# Side-chain swaps in a minibinder against cytochrome c biogenesis protein CcdA

The target, cytochrome c biogenesis protein CcdA or possibly one domain of it, has this sequence: MEARAHIVVFITTATAEEAQRIANILVSGRKAACVNIVPQVHSRFWWRGKIDSADEALLVVKTKAALLDKLIGLVKENHSYEVPEIVALPIVGGNPDYLQWLDDETE

The starting binder, a helical protein of 92 residues, has this one: SLSDEEEARIIERLLVQAVLTDSVEERVKLTKRIHKVVKDDAGLDRFFAIAERARARLEEALAKASGEDAERVEAMLRHLHAVVTPLHRVYR

Structure prediction before any mutation:
């Protein structure tokens, strides 16, 4: 992934409160420019051989690819899950003024 | 190593602490401690049984509560969810 590429990172947490705490850590640390929080999602997944479900929260993180490894480390340190869901997708384009702001607000 | 009875007592103590605290950071730490105590599928089943009994007691309390008491019980139910879900999503 290109070092200057912009990415969206999806992170799932057990609660909106945990999501808010992680979002504050990422933004204050300049590892994300913006984090949206979806306070409730309904997850379905395989669990011990059966399909099960949970209510969780979702972070939609906007940052740049160069920060992904540091972002993952910060999230893992502050996440209640042993193996947290952290998945990055490339931003293939967007409003150039917004993307410039994203670059200006991250380190 | 811990007996099943000792493990259950530790799990229950940690769970009570995690349900009562308003600190997200402290609850995350307590959840990680519970995860370290739960070593196998049998331990996990004991944890979920303890958690289910706690949920049932809190729901019974909520049915009788009003005002600030109801808000406090609702918060404890959310805290319980916050502890249970991590052990559900990443076990194995």
């Amino acid at each position: 992934m290109e070092a200057r590429a912009h990415i969206v990172v999806f992170i799932t947490t057990a609660t909106a409160e945990e999501a808010q705490r992680i979002a504050n850590i990422l933004v204050s640390g300049r590892k994300a420019a913006c984090v949206n929080i979806v306070p409730q999602v309904h997850s379905r997944f395989w669990w011990r051989g059966k399909i099960d479900s949970a209510d969780e929260a979702l972070l939609v993180v906007k940052t740049k690819a160069a920060l992904l490894d540091k972002l993952i480390g910060l999230v893992k340190e502050n996440h209640s899950y042993e193996v947290p869901e952290i998945v990055a997708l490339p931003i293939v384009g967007g409003n150039p003024d917004y993307l410039q702001w994203l670059d200006d607000e991250t380190e | 190593s811990l007996s099943d009875e000792e493990e259950a007592r530790i799990i229950e103590r940690l769970l009570v602490q995690a349900v009562l605290t308003d600190s997200v950071e402290e609850r995350v730490k307590l959840t990680k401690r519970i995860h370290k105590v739960v070593k196998d599928d049998a331990g996990l089943d004991r944890f979920f049984a303890i958690a289910e009994r706690a949920r049932a007691r809190l729901e019974e309390a909520l049915a009788k509560a009003s005002g600030e008491d109801a808000e406090r019980v609702e918060a404890m139910l959310r805290h319980l969810h916050a502890v249970v879900t991590p052990l559900h999503r990443v076990y194995r």

## The site

The target offers a polar helical patch (Glu17, Glu18, Arg21, and Lys76 to Asn78), a loop running from His79 through Glu85, and another loop bearing Ala14 and Thr15. Its strands display the aromatic Phe45 and Trp47 and the acidic Asp52, Asp55 and Glu56, with Arg48 in an adjoining loop.

Binder helix 2 lies along the helical patch and reaches target Ser80 and Glu82. Helix 3 meets target Trp47 and Arg48, while helix 4 and the tail after it cover the target's strands, Ala14 and Tyr81.

All structures and binding outcomes here are computed predictions, with no measurements behind them. Each candidate is made from the running best, initially the starting binder, and compared with it.

## E25Q

Predicted binding strength for the E25Q variant seems level with the running best, and the swap is not kept. Binder residue 25, on helix 2, rests against target Arg21 as either glutamate or glutamine. The two are similar in shape, so the negative charge apparently adds little in this setting.

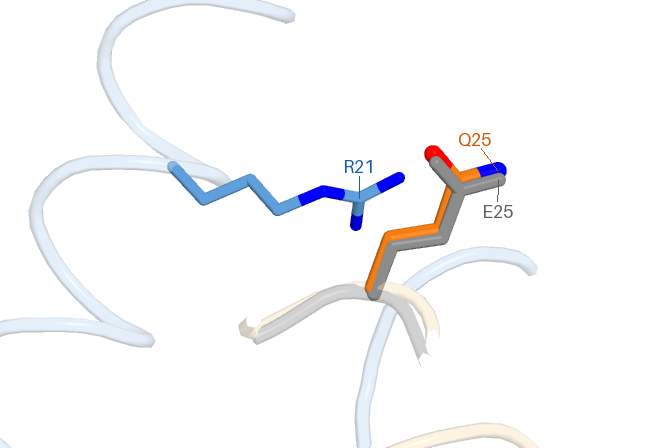
E25Q beside target Arg21, with the old side chain in gray, the new one in orange and the target in blue. Only one of the repeated predictions is pictured each time, with dashes for its possible hydrogen bonds; the text goes by what most predictions agree on, which may be fewer bonds.

## V28D+A82V

What is modeled here is V28D+A82V, and it appears to impair binding, so the running best stands. Beforehand, binder Val28 on helix 2 sits against target Ser80, and binder Ala82 on helix 4 grazes target Ala14 and Thr15. The variant cannot be placed reliably on the target. Burying a carboxylate at 28 or crowding the loop at 82 could each be responsible.

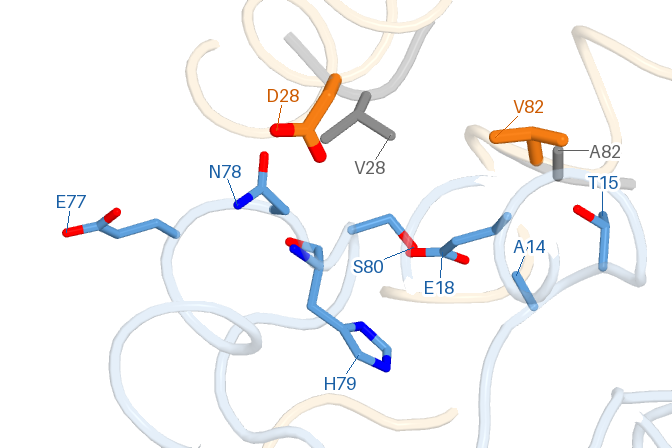
V28D+A82V with target Ala14, Thr15, Glu18 and Glu77 to Ser80.

## A82G+V90S

With A82G+V90S in place, predicted binding is much stronger, and this candidate becomes the running best. In the binder's tail, Val90 only leans on target Glu82, whereas Ser90 keeps that contact and adds a hydrogen bond to the Glu82 backbone. Binder Gly82 brushes target Ala14 and Thr15, as alanine does, and now Ser80 too.

A small hydroxyl suits exposed loop backbone, and removing a methyl group may let helix 4 settle closer. The gain cannot be assigned to either swap alone.

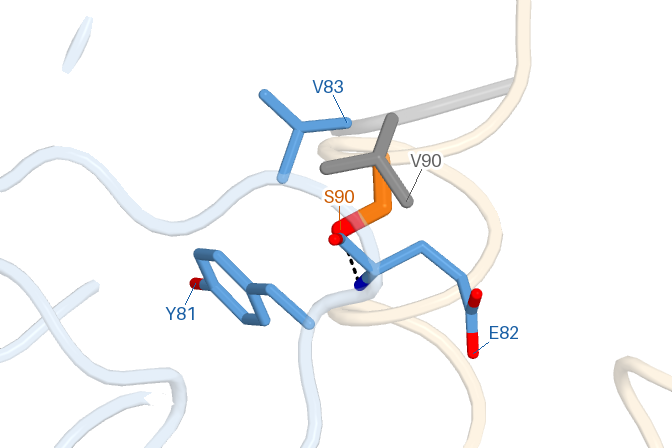
V90S with target Tyr81, Glu82 and Val83.

## V24Y

Once V24Y is introduced, binding is expected to decrease, and valine is retained. Binder Val24, on helix 2, nestles against target Glu17, Glu18 and Arg21. Tyrosine gives up Glu17 but hydrogen-bonds to target Glu18 and the Asn78 backbone. Meanwhile binder Glu25 leaves target Arg21, and binder Lys32 moves its backbone bond from target Glu77 to His79. The large ring may disturb the seating of the helix by more than its new bonds repay.

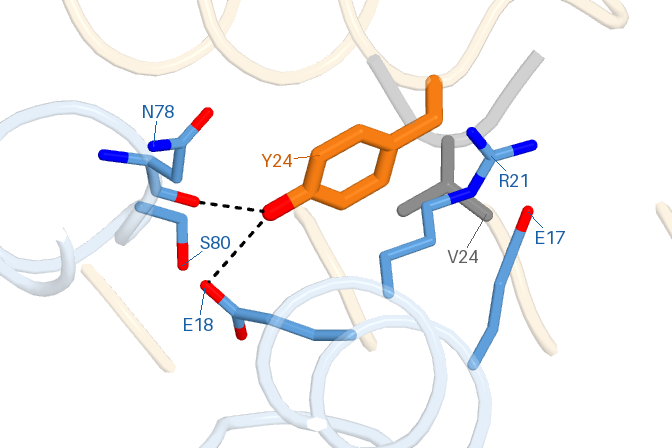
V24Y among target Glu17, Glu18, Arg21, Asn78 and Ser80.

## E25F+K32L

The computed effect of E25F+K32L on binding is strongly detrimental, and neither swap is kept. In the running best, binder Glu25 touches target Arg21, and binder Lys32, also on helix 2, donates a hydrogen bond to the backbone of target Glu77. No dependable arrangement emerges for the variant. Leucine's side chain cannot make that bond, a plausible cost, though the bulky phenylalanine may also contribute.

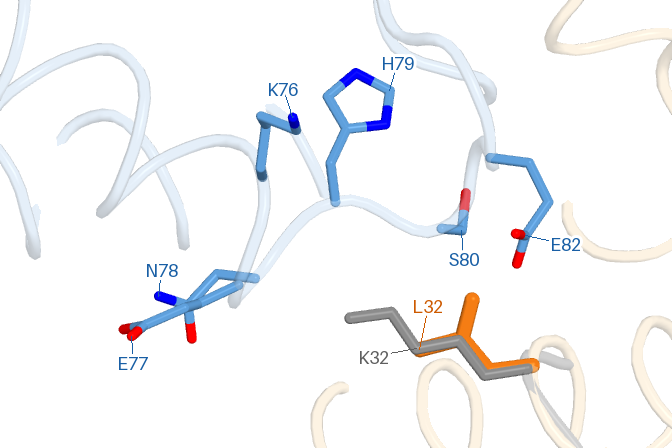
K32L, with the variant laid onto the earlier design's pose, near target Lys76 to Ser80 and Glu82.

## V28Y+K32D

V28Y+K32D appears highly detrimental to predicted binding and is set aside. It alters the helix 2 residues that meet target Ser80 and the Glu77 backbone, and the resulting complex is too uncertain to read. Tyrosine may be too large for valine's place, while aspartate would face backbone carbonyls with a negative charge instead of a donor.

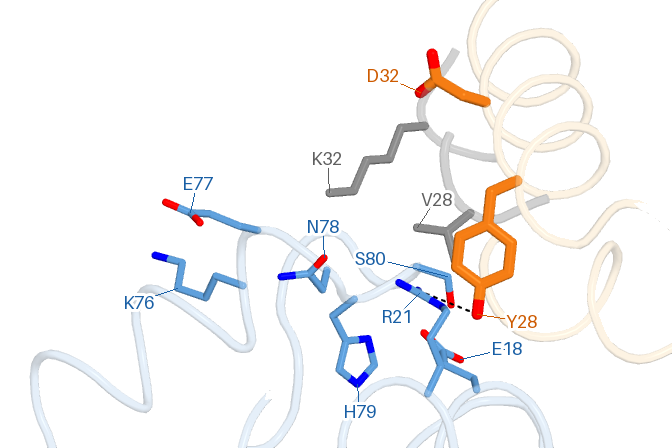
V28Y+K32D with target Glu18, Arg21 and Lys76 to Ser80.

## T31N+R89D

Modeled binding strength for T31N+R89D seems far lower than for the running best, which stays. Binder Thr31, on helix 2, only skims target Ser80. Binder Arg89, on helix 4, lies against target Phe45, Glu56 and Tyr81 and forms a salt bridge with Glu56.

The variant has no trustworthy placement. Suspicion falls mainly on Asp89, which lacks arginine's reach and would bring like charge toward target Glu56, but the pair does not isolate it.

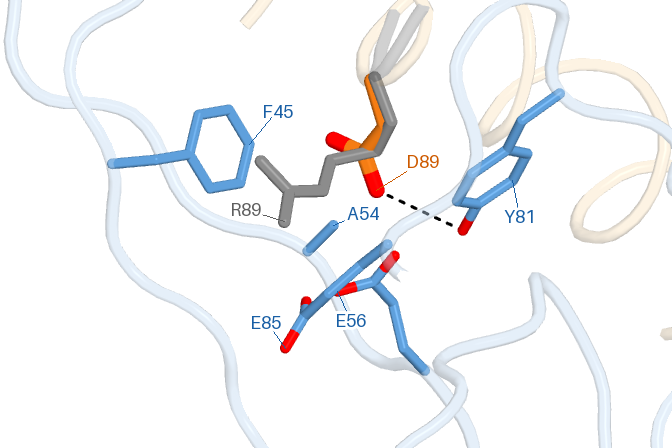
R89D with target Phe45, Ala54, Glu56, Tyr81 and Glu85.

## P86A+S90R

Modeling P86A+S90R appears to leave binding essentially unaffected, so the running best is unchanged. On helix 4, binder Ala86 keeps proline's contacts with target Ser80 and Tyr81 but loses Ala14. Binder Arg90 replaces serine's bond to the backbone of target Glu82 with a salt bridge to its side chain.

Other bonds to the target backbone shift too: binder Lys32 moves from Glu77 to His79, binder His35 gains Ser80, and binder His81 loses Ala14. Gains and losses may roughly cancel.

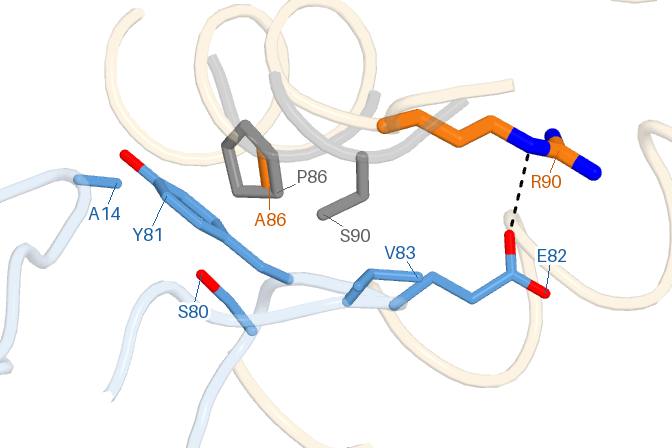
P86A+S90R with target Ala14 and Ser80 to Val83.

## L44Y+Y91P

With L44Y+Y91P in place, computed binding is stronger, and both swaps pass into the running best. On helix 3, binder Tyr44 makes only glancing contact with target Trp47 and Arg48, like leucine, but also reaches Glu82. In the tail, Tyr91 scarcely meets target Trp47, whereas Pro91 settles on target Val83.

Binder Ser90 gains hydrogen bonds to target Glu82 and, through its own backbone, to Trp47, while binder His35 gains one to the target Ser80 backbone. Proline may hold the tail in a useful shape, although its share cannot be separated from tyrosine's.

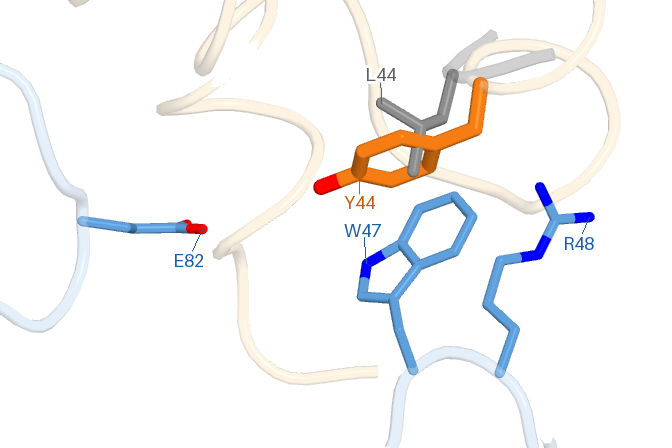
L44Y with target Trp47, Arg48 and Glu82.

## T31V

With T31V, binding is expected to increase, and the candidate becomes the running best. At this stage binder Thr31 rests on target Ser80, and valine does the same. One helical turn away, binder His35 gains a hydrogen bond to the backbone of target Glu82. Valine keeps threonine's branched shape but has a methyl for the hydroxyl, which may spare the cost of burying an unpaired polar group.

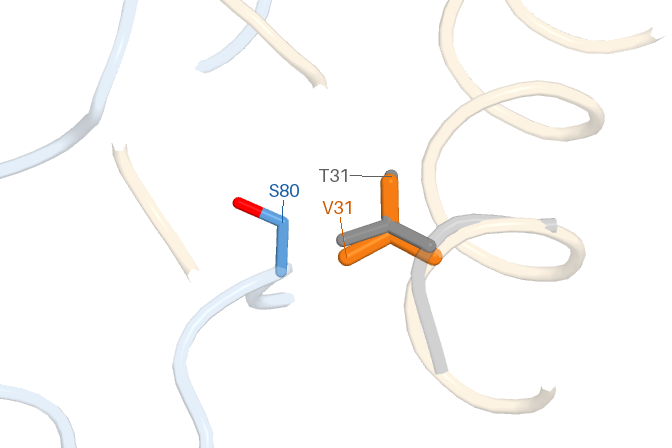
T31V against target Ser80.

## Y44L+H81Q

The predicted effect of Y44L+H81Q on binding is unfavorable, and the pair is dropped. Binder Tyr44 by now lies against target Trp47, and leucine contacts both Trp47 and Arg48. On helix 4, binder His81 bonds to the backbones of target Ala14 and Asp55, whereas glutamine finds no lasting contact.

Binder Ser90 loses its bonds to target Trp47 and the Glu82 side chain, reverting to the Glu82 backbone, which binder His35 releases. Losing the His81 bridge is a likely cause, but the return to leucine may matter too.

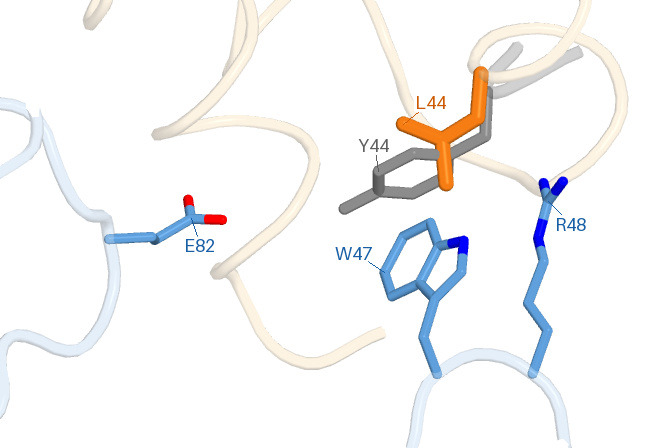
Y44L with target Trp47, Arg48 and Glu82.

## D45Y+H88K

D45Y+H88K appears detrimental to modeled binding and is not carried forward. On helix 3, binder Asp45 forms a salt bridge with target Arg48, which tyrosine merely grazes. On helix 4, binder His88 fits against target Phe45, Trp47 and Asp52 and hydrogen-bonds to Asp52. Lysine keeps the main-chain bond to target Trp47, pairs with Asp52 and bonds to the Ser53 backbone, but loses the aromatic packing.

Binder His35 and Ser90 also lose hydrogen bonds. The new salt bridge seems insufficient to cover these combined losses.

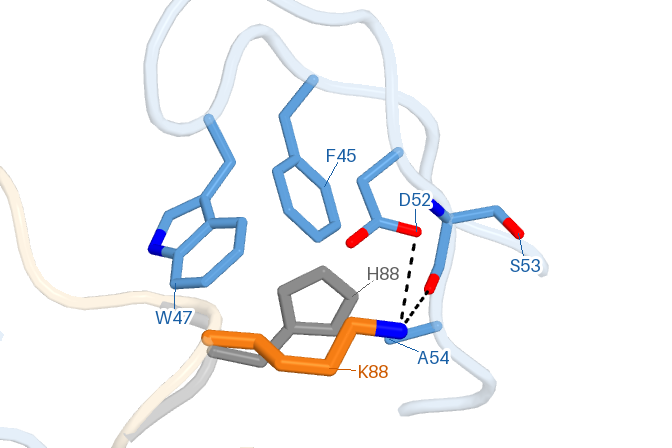
H88K with target Phe45, Trp47 and Asp52 to Ala54.

## V24E

Predicted binding strength for V24E seems lower than for the running best, so valine stays. Binder Glu24 keeps the contacts with target Glu17, Glu18 and Arg21 and forms a salt bridge with Arg21. However, binder Glu25 loses the bridge it has by now with that arginine, and binder His35 loses its bond to the target Glu82 backbone. The new carboxylate also sits close to target Glu18, so the swap probably trades one ion pair for another while adding repulsion.

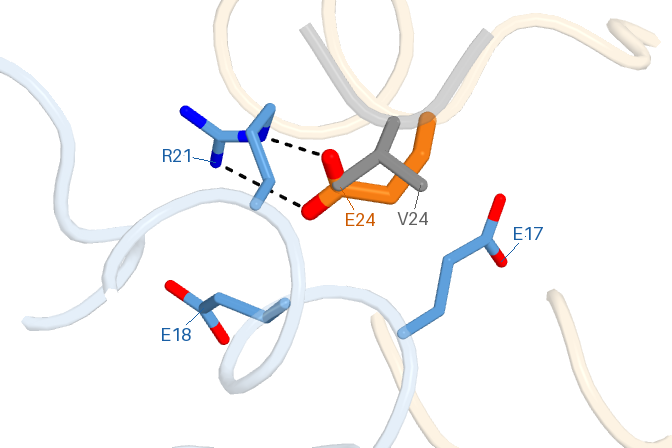
V24E with target Glu17, Glu18 and Arg21.

## K32S+D45E

The modeled pair K32S+D45E appears to impair binding and is not kept. Binder Lys32 bonds to the backbones of target Lys76 and His79, while the shorter serine makes no stable contact. Binder Glu45 retains aspartate's charge yet loses the salt bridge to target Arg48, suggesting that geometry matters as well.

Binder Ser90 and Arg92 also lose contacts with target Trp47, and binder His35 its bond to the target Glu82 backbone. Either swap could account for the decline.

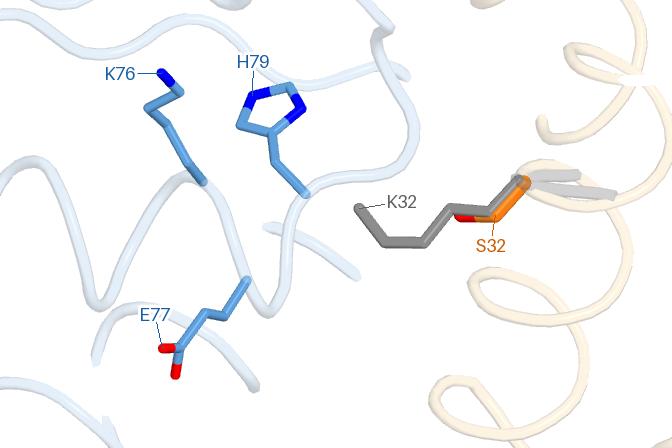
K32S with target Lys76, Glu77 and His79.

## S90H+P91Y

With S90H+P91Y in place, predicted binding is weaker, and the running best holds. Binder His90 lies against target Glu82 and Val83 but lacks serine's hydrogen bonds to Trp47 and Glu82. Binder Tyr91 meets target Trp47 and Arg48 instead of proline's partner, Val83.

Binder Arg92 loses its packing on target Trp47 and its backbone bond with Arg48, and binder His35 again releases the target Glu82 backbone. The larger rings seem to rearrange the tail at the expense of its hydrogen bonds.

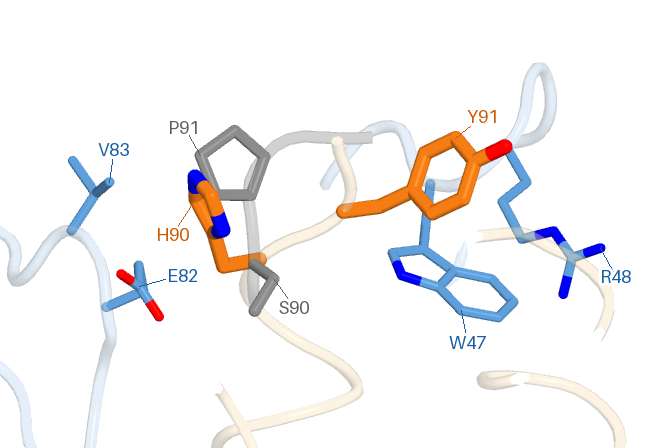
S90H+P91Y with target Trp47, Arg48, Glu82 and Val83.

## P86L+H88Y

Once P86L+H88Y is introduced, binding is expected to fall sharply, and the pair is discarded. In the running best, binder Pro86 fits against target Ala14, Ser80 and Tyr81, and binder His88 against target Phe45, Trp47 and Asp52. Both swaps add bulk to this closely fitted face of helix 4. Crowding is plausible, but there is no reliable model of the complex to confirm it.

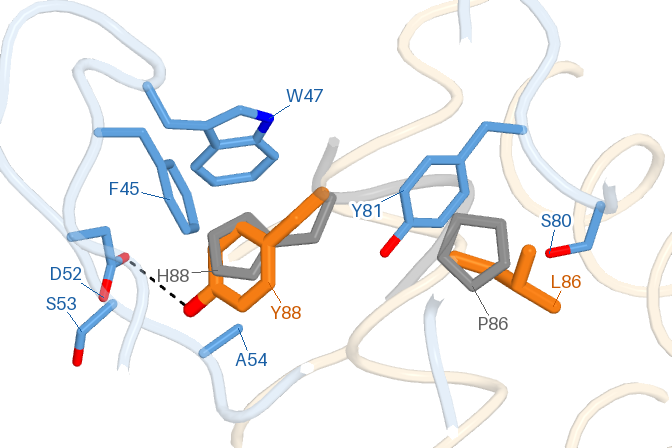
P86L+H88Y with target Phe45, Trp47, Asp52 to Ala54, Ser80 and Tyr81.

## The resulting design

The best design overall carries T31V+L44Y+A82G+V90S+Y91P. It is predicted to bind far better than the start, with a confidently modeled interface.

Its sequence is: SLSDEEEARIIERLLVQAVLTDSVEERVKLVKRIHKVVKDDAGYDRFFAIAERARARLEEALAKASGEDAERVEAMLRHLHGVVTPLHRSPR

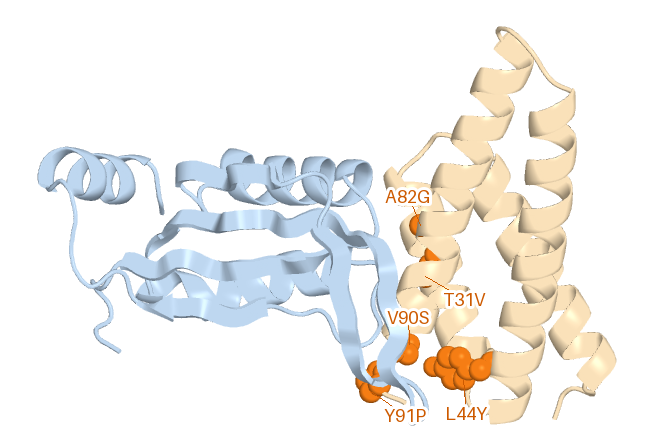
The whole final complex, with the target in pale blue, the binder in pale orange and the side chains that differ from the start as orange spheres.

## What the target wants from a binder

On binder helix 2, the predictions favor compact nonpolar side chains: Val24 against target Glu17, Glu18 and Arg21, and Val28 and Val31 against target Ser80. Beyond them, binder Lys32 and His35 supply hydrogen bonds to the target backbone. On helix 3, the favored design sets Tyr44 and Phe48 on target Trp47 and pairs Asp41 and Asp45 with target Arg48.

On helix 4, the predictions favor His81 bridging the target backbone, small residues at 82 and 86, and His88 against target Phe45 and Trp47. Binder Arg89 combines aromatic packing with salt bridges to target Glu56 and Glu85. The tail does best with a residue at 90 that bonds to target Glu82, such as serine, followed by proline on target Val83. Apart from those at binder positions 24 and 31, these preferences rest on paired swaps or on modeled contacts alone.

The predictions disfavor acids or large rings at binder positions 24 and 28. They also go against candidates that remove Lys32, Asp45 or Arg89, or that enlarge 86 and 88 together. A new hydrogen bond or salt bridge has to be weighed against the neighboring contacts it displaces.